Q: Which surface of the target does the binder cover?

The target is a DinB family protein from Bacillaceae: MNGTDTVVLNIKEIRRRSIKVWQAIPDDKLDWKPDKEAMTCVEMVRHVLESEYYYHLAIKNLGSLKEFDSPFEKIPLQSIKDELEFAASYHQQFLDMITTFSEEDLTNIQ

The starting design is an 81-residue minibinder: EFFVDRLDLTDPKGMKYAYYVLRLEKIIIKAAASNPKQYEKVLKRYLEFEDKLEENGEDISDEDFEGLEFEFDENGNPIEV

Computed backbone of the complex, before any changes:
């Protein structure tokens, strides 16, 4: 069982499906939110993409993040397409990390 | 893909679907990063909710989604928040 390959494959497929939904959101609905206290759609897209960077850093530093200096927070909110382009290298970085970590964990659990 | 092609994003219920897809993605990212050995359990819960979204789309509530959010206990098992 290539459990690491399966996890990465599932993340890639889920992301591919999600991107189709996200890119279908009309430009005039990017500021839409389900209730007054929620993030908007474009804010939520960035939040999701930034979380891959956050978890990569947290794992790299063994969970020790006193300050989170995020490159995502240094640019203004953009279109969904631009957010995806900005995040592409961080997404790959997250996948590469999962491959490494998951292989070691799966081997130890068996 | 077939589901996505039929999603009506001019409808507030369709927009709610799109938003919950965003939240589901964050859940799976957290699971993969936090507890890879429990990933299969989280993936199963994710797929069950995705089926529910497709079947019940007009009446999905925040309560339905909140059952998918979790923290991890000392042993690495997901717990509901």
């Amino acid at each position: 069982m290539n459990g690491t390959d399966t996890v990465v494959l599932n993340i890639k497929e889920i992301r591919r499906r999600s991107i189709k939904v996200w890119q279908a959101i009309p430009d005039d609905k990017l500021d839409w939110k389900p209730d007054k206290e929620a993030m908007t759609c474009v804010e939520m897209v960035r939040h999701v993409l930034e979380s891959e960077y956050y978890y990569h850093l947290a794992i790299k530093n063994l969970g020790s993040l006193k300050e989170f200096d995020s490159p995502f927070e240094k640019i203004p909110l953009q279109s969904i397409k631009d957010e995806l382009e900005f995040a592409a290298s961080y997404h790959q970085q997250f996948l590469d990390m999962i491959t490494t970590f998951s292989e070691e964990d799966l081997t130890n659990i068996q | 893909e077939f589901f996505v092609d039929r999603l009506d994003l001019t409808d507030p219920k369709g927009m709610k679907y799109a938003y919950y897809v965003l939240r589901l993605e964050k859940i799976i990212i957290k699971a993969a990063a936090s507890n890879p050995k429990q990933y299969e359990k989280v993936l199963k819960r994710y797929l069950e909710f995705e089926d529910k979204l497709e079947e019940n789309g007009e009446d999905i509530s925040d309560e339905d989604f909140e059952g998918l959010e979790f923290e991890f206990d000392e042993n690495g098992n997901p717990i509901e928040v």

A: A largely helical face, with hydrophobic residues such as Trp22, Met44 and Phe94 among charged ones such as Arg15 and Glu52. The binder's second helix makes most of the contacts. All structures and outcomes here are computed by a model, and none is measured.

Q: Taking the starting binder as the parent sequence, what does Glu1Gln + Val4Tyr + Lys26Glu + Leu43Ile do?

A: Predicted stability is essentially unchanged, so the parent stays. Tyr4 adds contact with target Arg17, and Ile43 sits closer against target Asn10 and Ile14. Glu26 hydrogen-bonds to target His47 but loses Ser51.

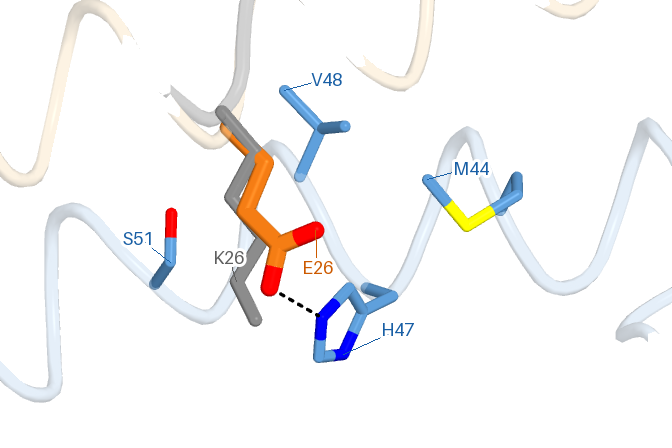
Lys26Glu near target His47 and Ser51, with the old side chain gray, the new one orange and target residues blue. Dashes in these pictures mark polar contacts in a single prediction; some don't hold up in repeat predictions, and the text doesn't count them.

Q: What about Ala18Leu, in the second helix?

A: It is predicted to stabilize the complex and becomes the parent sequence. Alanine contacts target Ile25, while leucine also reaches Val21, probably burying more hydrophobic surface.

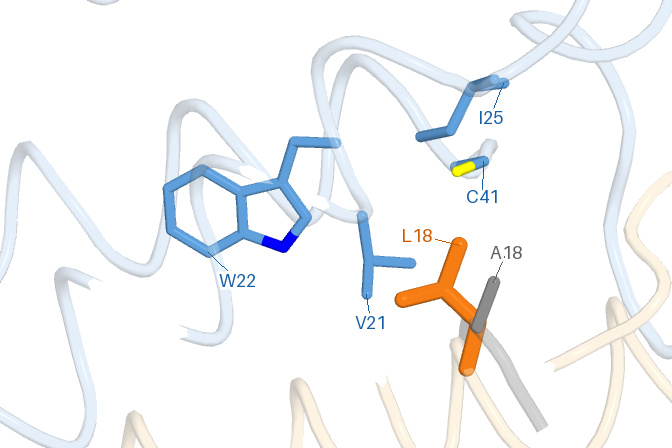
Ala18Leu near target Val21 and Ile25.

Q: And Val4Leu + Asp5Glu + Arg23Gly + Glu25Gln?

A: This variant is predicted to destabilize the complex. Neutral Gln25 hydrogen-bonds to target Ser18 and Trp22 but loses glutamate's salt bridge with Arg15. Gly23 may also weaken the second helix; the effects cannot be separated.

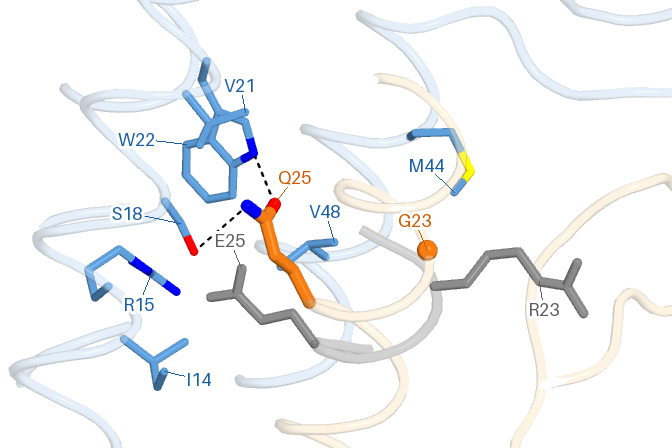
Glu25Gln and Arg23Gly near target Arg15, Ser18 and Met44.

Q: How does Phe2Gln + Leu22Trp + Phe72Trp fare?

A: The prediction is a less stable complex, although both tryptophans touch more of the target. Trp22 may crowd the leucine's site among target Trp22, Met44, Val45 and Val48. Gln2 also gives up contact with target Arg17.

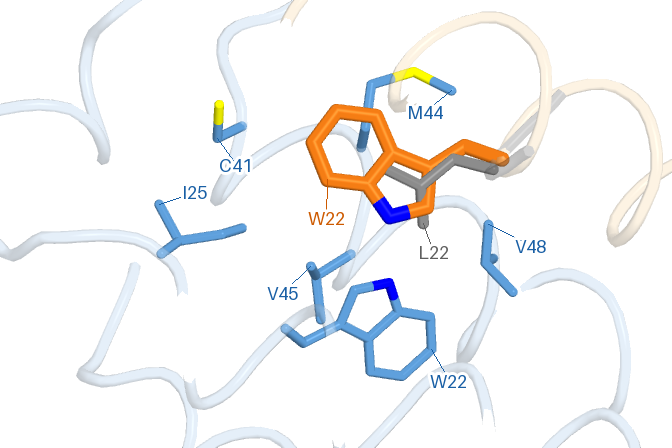
Leu22Trp near target Trp22, Met44, Val45 and Val48.

Q: What happens with Leu22Met + Ile29Glu + Val81Asn?

A: Together they are predicted to stabilize the complex, and all are carried forward. Flexible Met22 keeps leucine's hydrophobic partners. Glu29 trades target Ser51 and Phe94 for a salt bridge with Arg15, but lies near the like-charged Glu52. Position 81 makes no lasting contact. No single mutation can be credited.

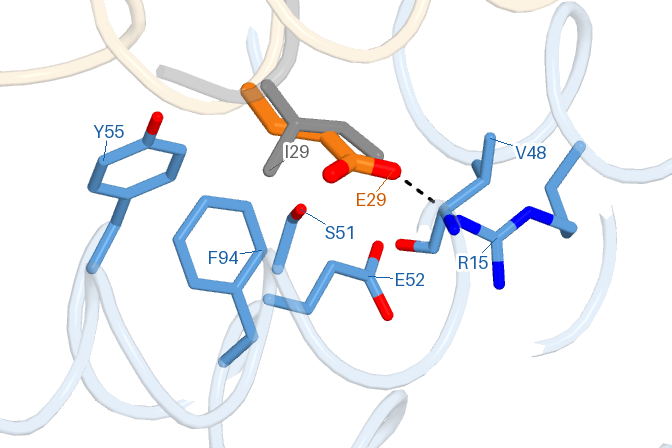
Ile29Glu near target Arg15, Glu52 and Phe94.

Q: And Glu1Gln + Leu18Ala + Glu29Ile + Ala33Arg?

A: This set is predicted to stabilize the complex, giving a new parent sequence. Ala33 only grazes the target, whereas the long Arg33 lies against Ile59, hydrogen-bonds to the backbone of Met97 and Thr100, and forms a salt bridge with Asp105. Ile29 regains target Phe94, and Gln1 hydrogen-bonds to target Arg16 and Lys20. The gain comes despite Ala18 giving up leucine's packing.

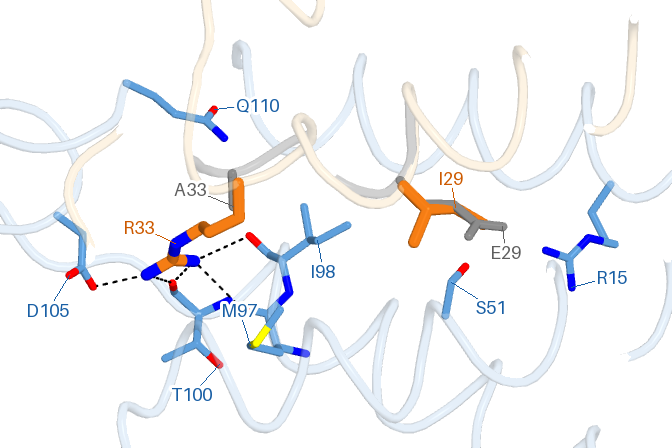
Glu29Ile and Ala33Arg near target Ser51, Met97, Thr100 and Asp105.

Q: What does Ala32Ser do?

A: It leaves predicted stability about the same, and the parent stays. Both small side chains merely brush target Val7, Ile11, Phe94 and Ile98.

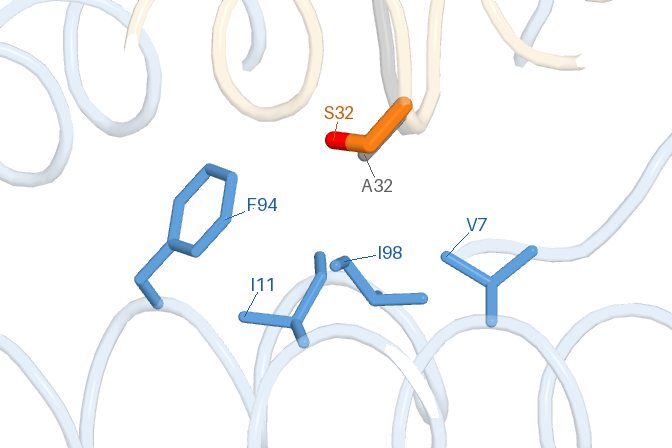
Ala32Ser near target Val7, Ile11, Phe94 and Ile98.

Q: And Ile28Val + Arg33Tyr + Pro36Gln + Leu43Lys?

A: They are predicted to destabilize the complex strongly. Tyr33 rests against target Ile59, Phe101 and Ile109 but loses arginine's salt bridge and backbone hydrogen bonds, a plausible cost. A new hydrogen bond from Lys43 to target Asn10 does not compensate.

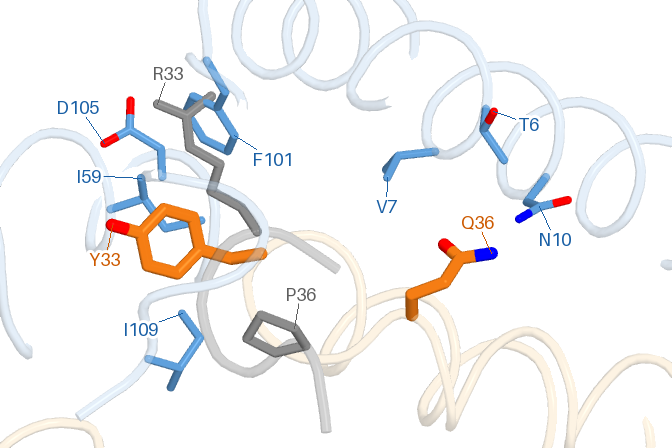
Arg33Tyr and Pro36Gln near target Asn10, Ile59, Phe101 and Asp105.

Q: What about Met22Asn + Arg23Ala + Leu43Arg + Glu50Arg?

A: A large destabilization is predicted, and the binder cannot be placed reliably. Judging from the parent, polar Asn22 would face a hydrophobic patch, and Arg50 would turn the salt bridge with target Arg17 into repulsion.

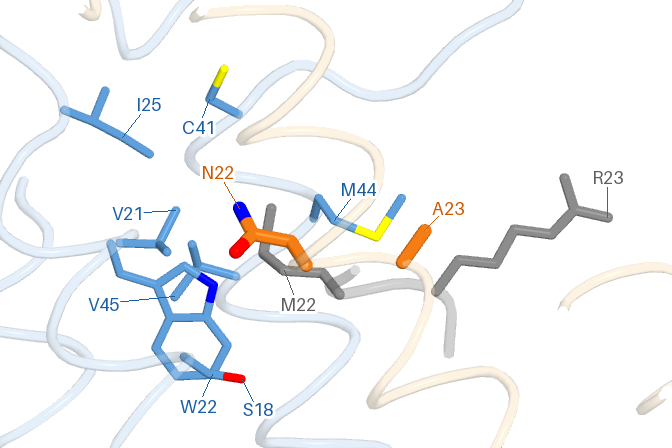
Met22Asn and Arg23Ala near target Trp22, Met44 and Val45.

Q: How does Val21Leu + Ile29Glu + Leu47Lys compare?

A: The complex is predicted to be far less stable. Glu29 pairs with target Arg15 but gives up isoleucine's packing on Ser51, Glu52 and Phe94. Binder positions 21 and 47 have no persistent target contact before or after.

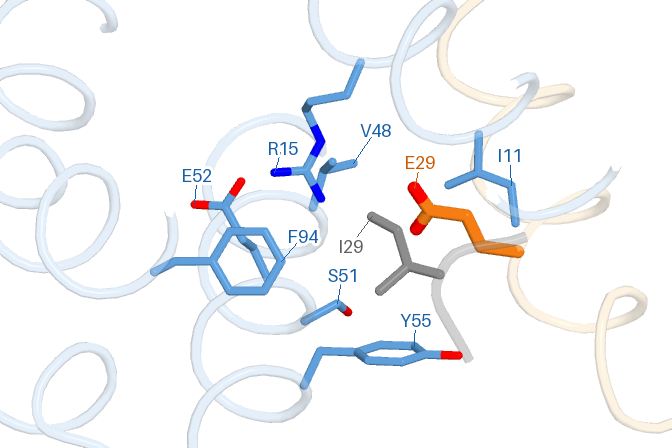
Ile29Glu near target Arg15, Ser51, Glu52 and Phe94.

Q: And Leu7Tyr + Lys30Val + Arg33Leu?

A: This variant is predicted to destabilize the complex greatly, leaving its placement uncertain. In the parent, Leu7 contacts target Val21 and Lys30 contacts target Tyr55. Both could be disturbed, and leucine cannot supply Arg33's polar bonds.

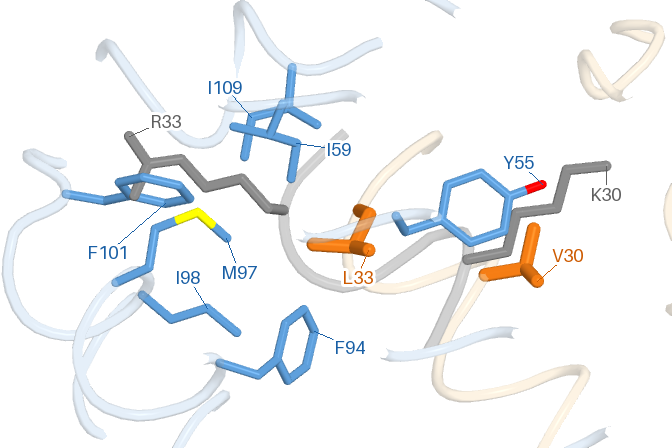
Arg33Leu and Lys30Val near target Tyr55, Ile59 and Met97.

Q: What follows from Glu25Gly + Ile29Gln + Leu43Lys?

A: Predicted stability falls sharply. Gly25 loses the salt bridge with target Arg15 and the hydrogen bond to Ser18, and may loosen the helix. Gln29 hydrogen-bonds to target Arg15 but no longer covers Phe94.

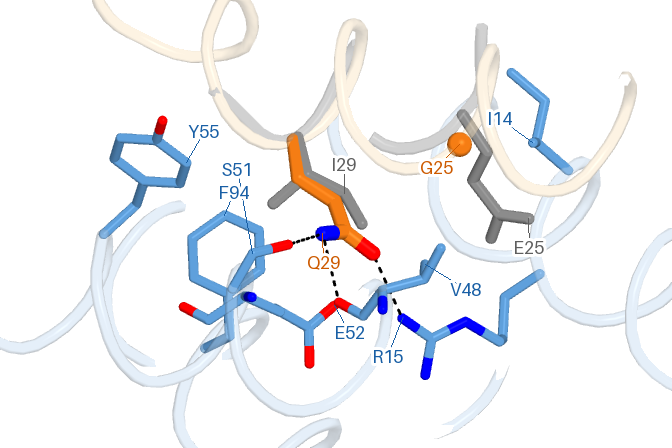
Ile29Gln and Glu25Gly near target Arg15, Val48 and Phe94.

Q: And Lys30Phe + Ala32Leu + Arg33Tyr + Ser34Leu?

A: These are predicted to destabilize the complex substantially. Phe30 keeps target Tyr55, and Leu32 presses against target Val7. Tyr33 finds target Tyr55, Ala58 and the Ser64 backbone, but these may be poor substitutes for arginine's bonds to Asp105, Met97 and Thr100.

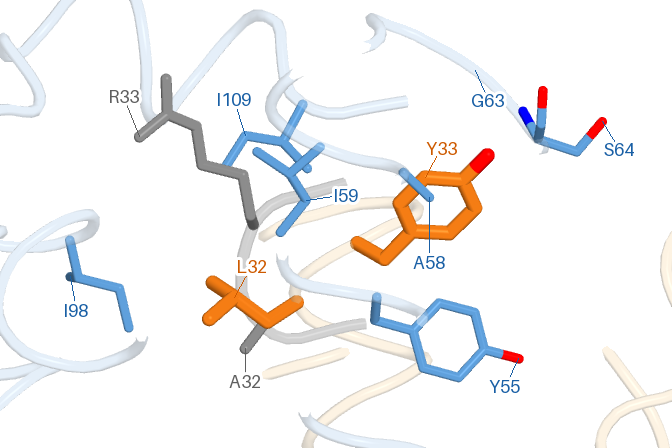
Arg33Tyr and Ala32Leu near target Tyr55, Ala58 and Ser64, with the old binder laid onto the new pose.

Q: What about Lys26Glu + Ile28Met + Tyr46Trp?

A: The model predicts a much less stable complex. Glu26 keeps target His47 but loses Ser51, while Met28 and Trp46 both contact target Ile14. Lys26Glu appeared in an earlier neutral variant, so the cause is unclear.

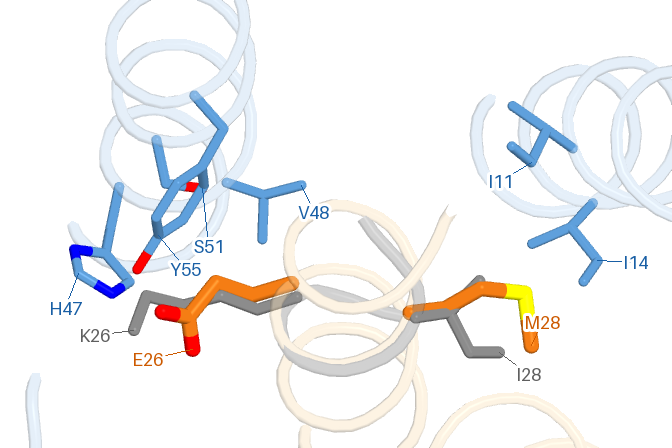
Lys26Glu and Ile28Met near target Ile14, His47 and Ser51.

Q: What does Ile29Glu do alone?

A: It is predicted to destabilize the complex strongly. The salt bridge with target Arg15 apparently cannot repay losing Phe94 and Ser51 and placing a negative charge beside Glu52. The earlier stabilizing variant containing Glu29 may have gained despite it, though its background differed.

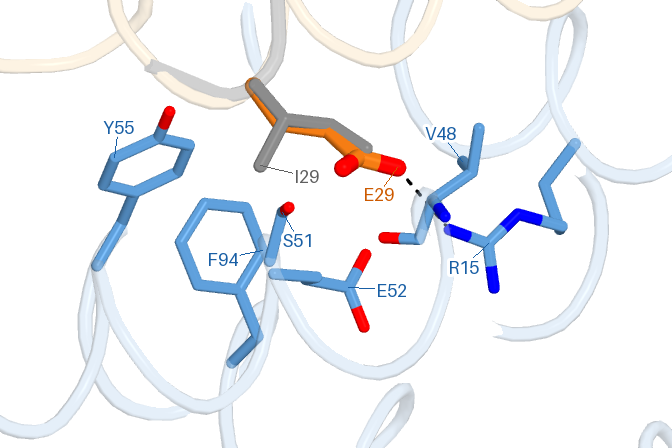
Ile29Glu near target Arg15, Glu52 and Phe94.

Q: And Leu47Lys alone?

A: A large loss of stability is predicted, though neither residue holds a contact with the target. Binder Arg33 loses its salt bridge with target Asp105. Leu47, in the third helix, may support the binder's fold, but the contacts do not establish that.

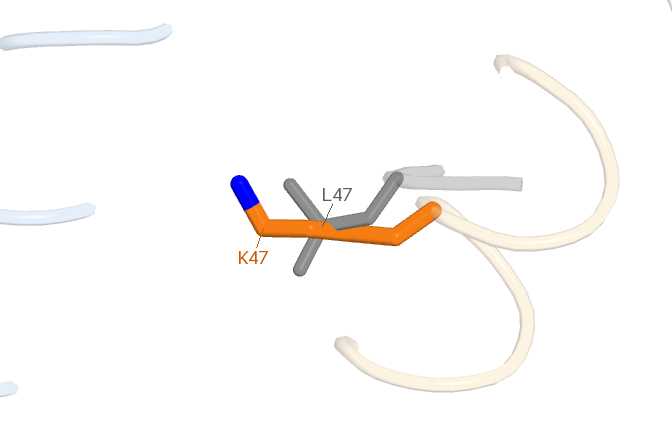
Leu47Lys, with no target residue close enough to be drawn.

Q: How about Ile29Phe + Lys30Glu + Glu50Arg?

A: The variant is predicted to destabilize the complex severely, and the binder shifts. Phe29 keeps isoleucine's partners and adds target Tyr55, while Glu30 leaves Tyr55 to hydrogen-bond with target His47. Arg50 faces the like-charged target Arg17, probably adding to the cost.

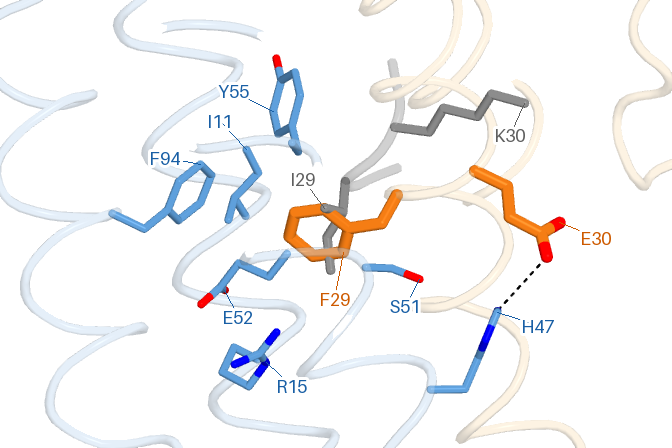
Ile29Phe and Lys30Glu near target His47, Tyr55 and Phe94.

Q: And Phe3Lys + Tyr19Glu + Tyr46Gln?

A: Predicted stability drops steeply, with no dependable binding arrangement. The parent's Tyr19 nestles among target Trp32, Pro34, Met39, Cys41 and Met44, a site likely unsuited to a charged glutamate. Gln46 also removes the ring that contacts target Ile14.

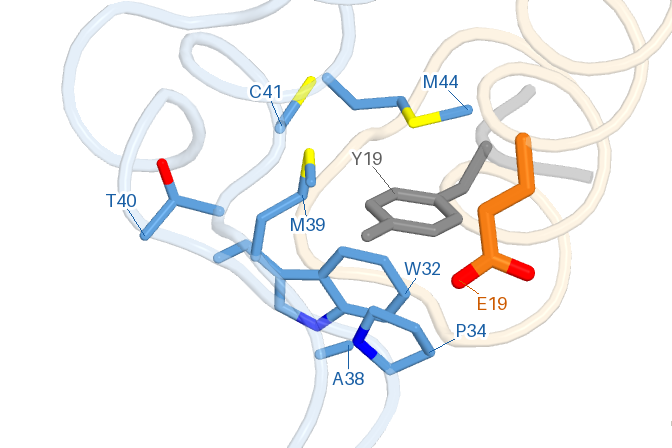
Tyr19Glu near target Trp32, Pro34 and Met44, with the variant laid onto the earlier design's pose.

Q: Which design comes out best?

A: The one carrying Glu1Gln + Leu22Met + Ala33Arg + Val81Asn relative to the start, predicted to form a far more stable complex: QFFVDRLDLTDPKGMKYAYYVMRLEKIIIKAARSNPKQYEKVLKRYLEFEDKLEENGEDISDEDFEGLEFEFDENGNPIEN

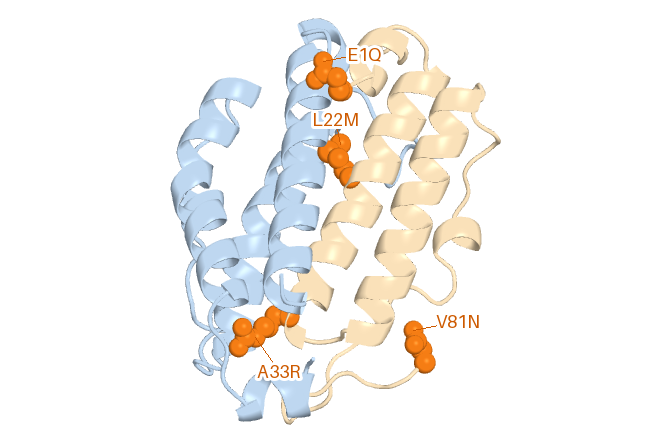
The final complex, with the target pale blue, the binder pale orange and side chains that differ from the start as orange spheres.

Q: What does this target want from a binder?

A: The predictions favor a helix that combines hydrophobic packing with well-placed charges. On the binder, that means aromatic Tyr19 by target Trp32, methionine or leucine at 22 by target Met44 and Val48, and hydrophobic Ile29 against target Phe94. Binder Glu25, Arg33 and Glu50 complement target Arg15, Asp105 and Arg17, respectively. Most of these preferences are inferred from combined mutations.

Single mutations give the clearest evidence: leucine at 18 helps in the starting background, serine at 32 is tolerated, and glutamate at 29 and lysine at 47 are costly. The predictions also argue against removing the salt bridges, putting polar residues into the hydrophobic sites, or adding bulk merely to touch more of the target.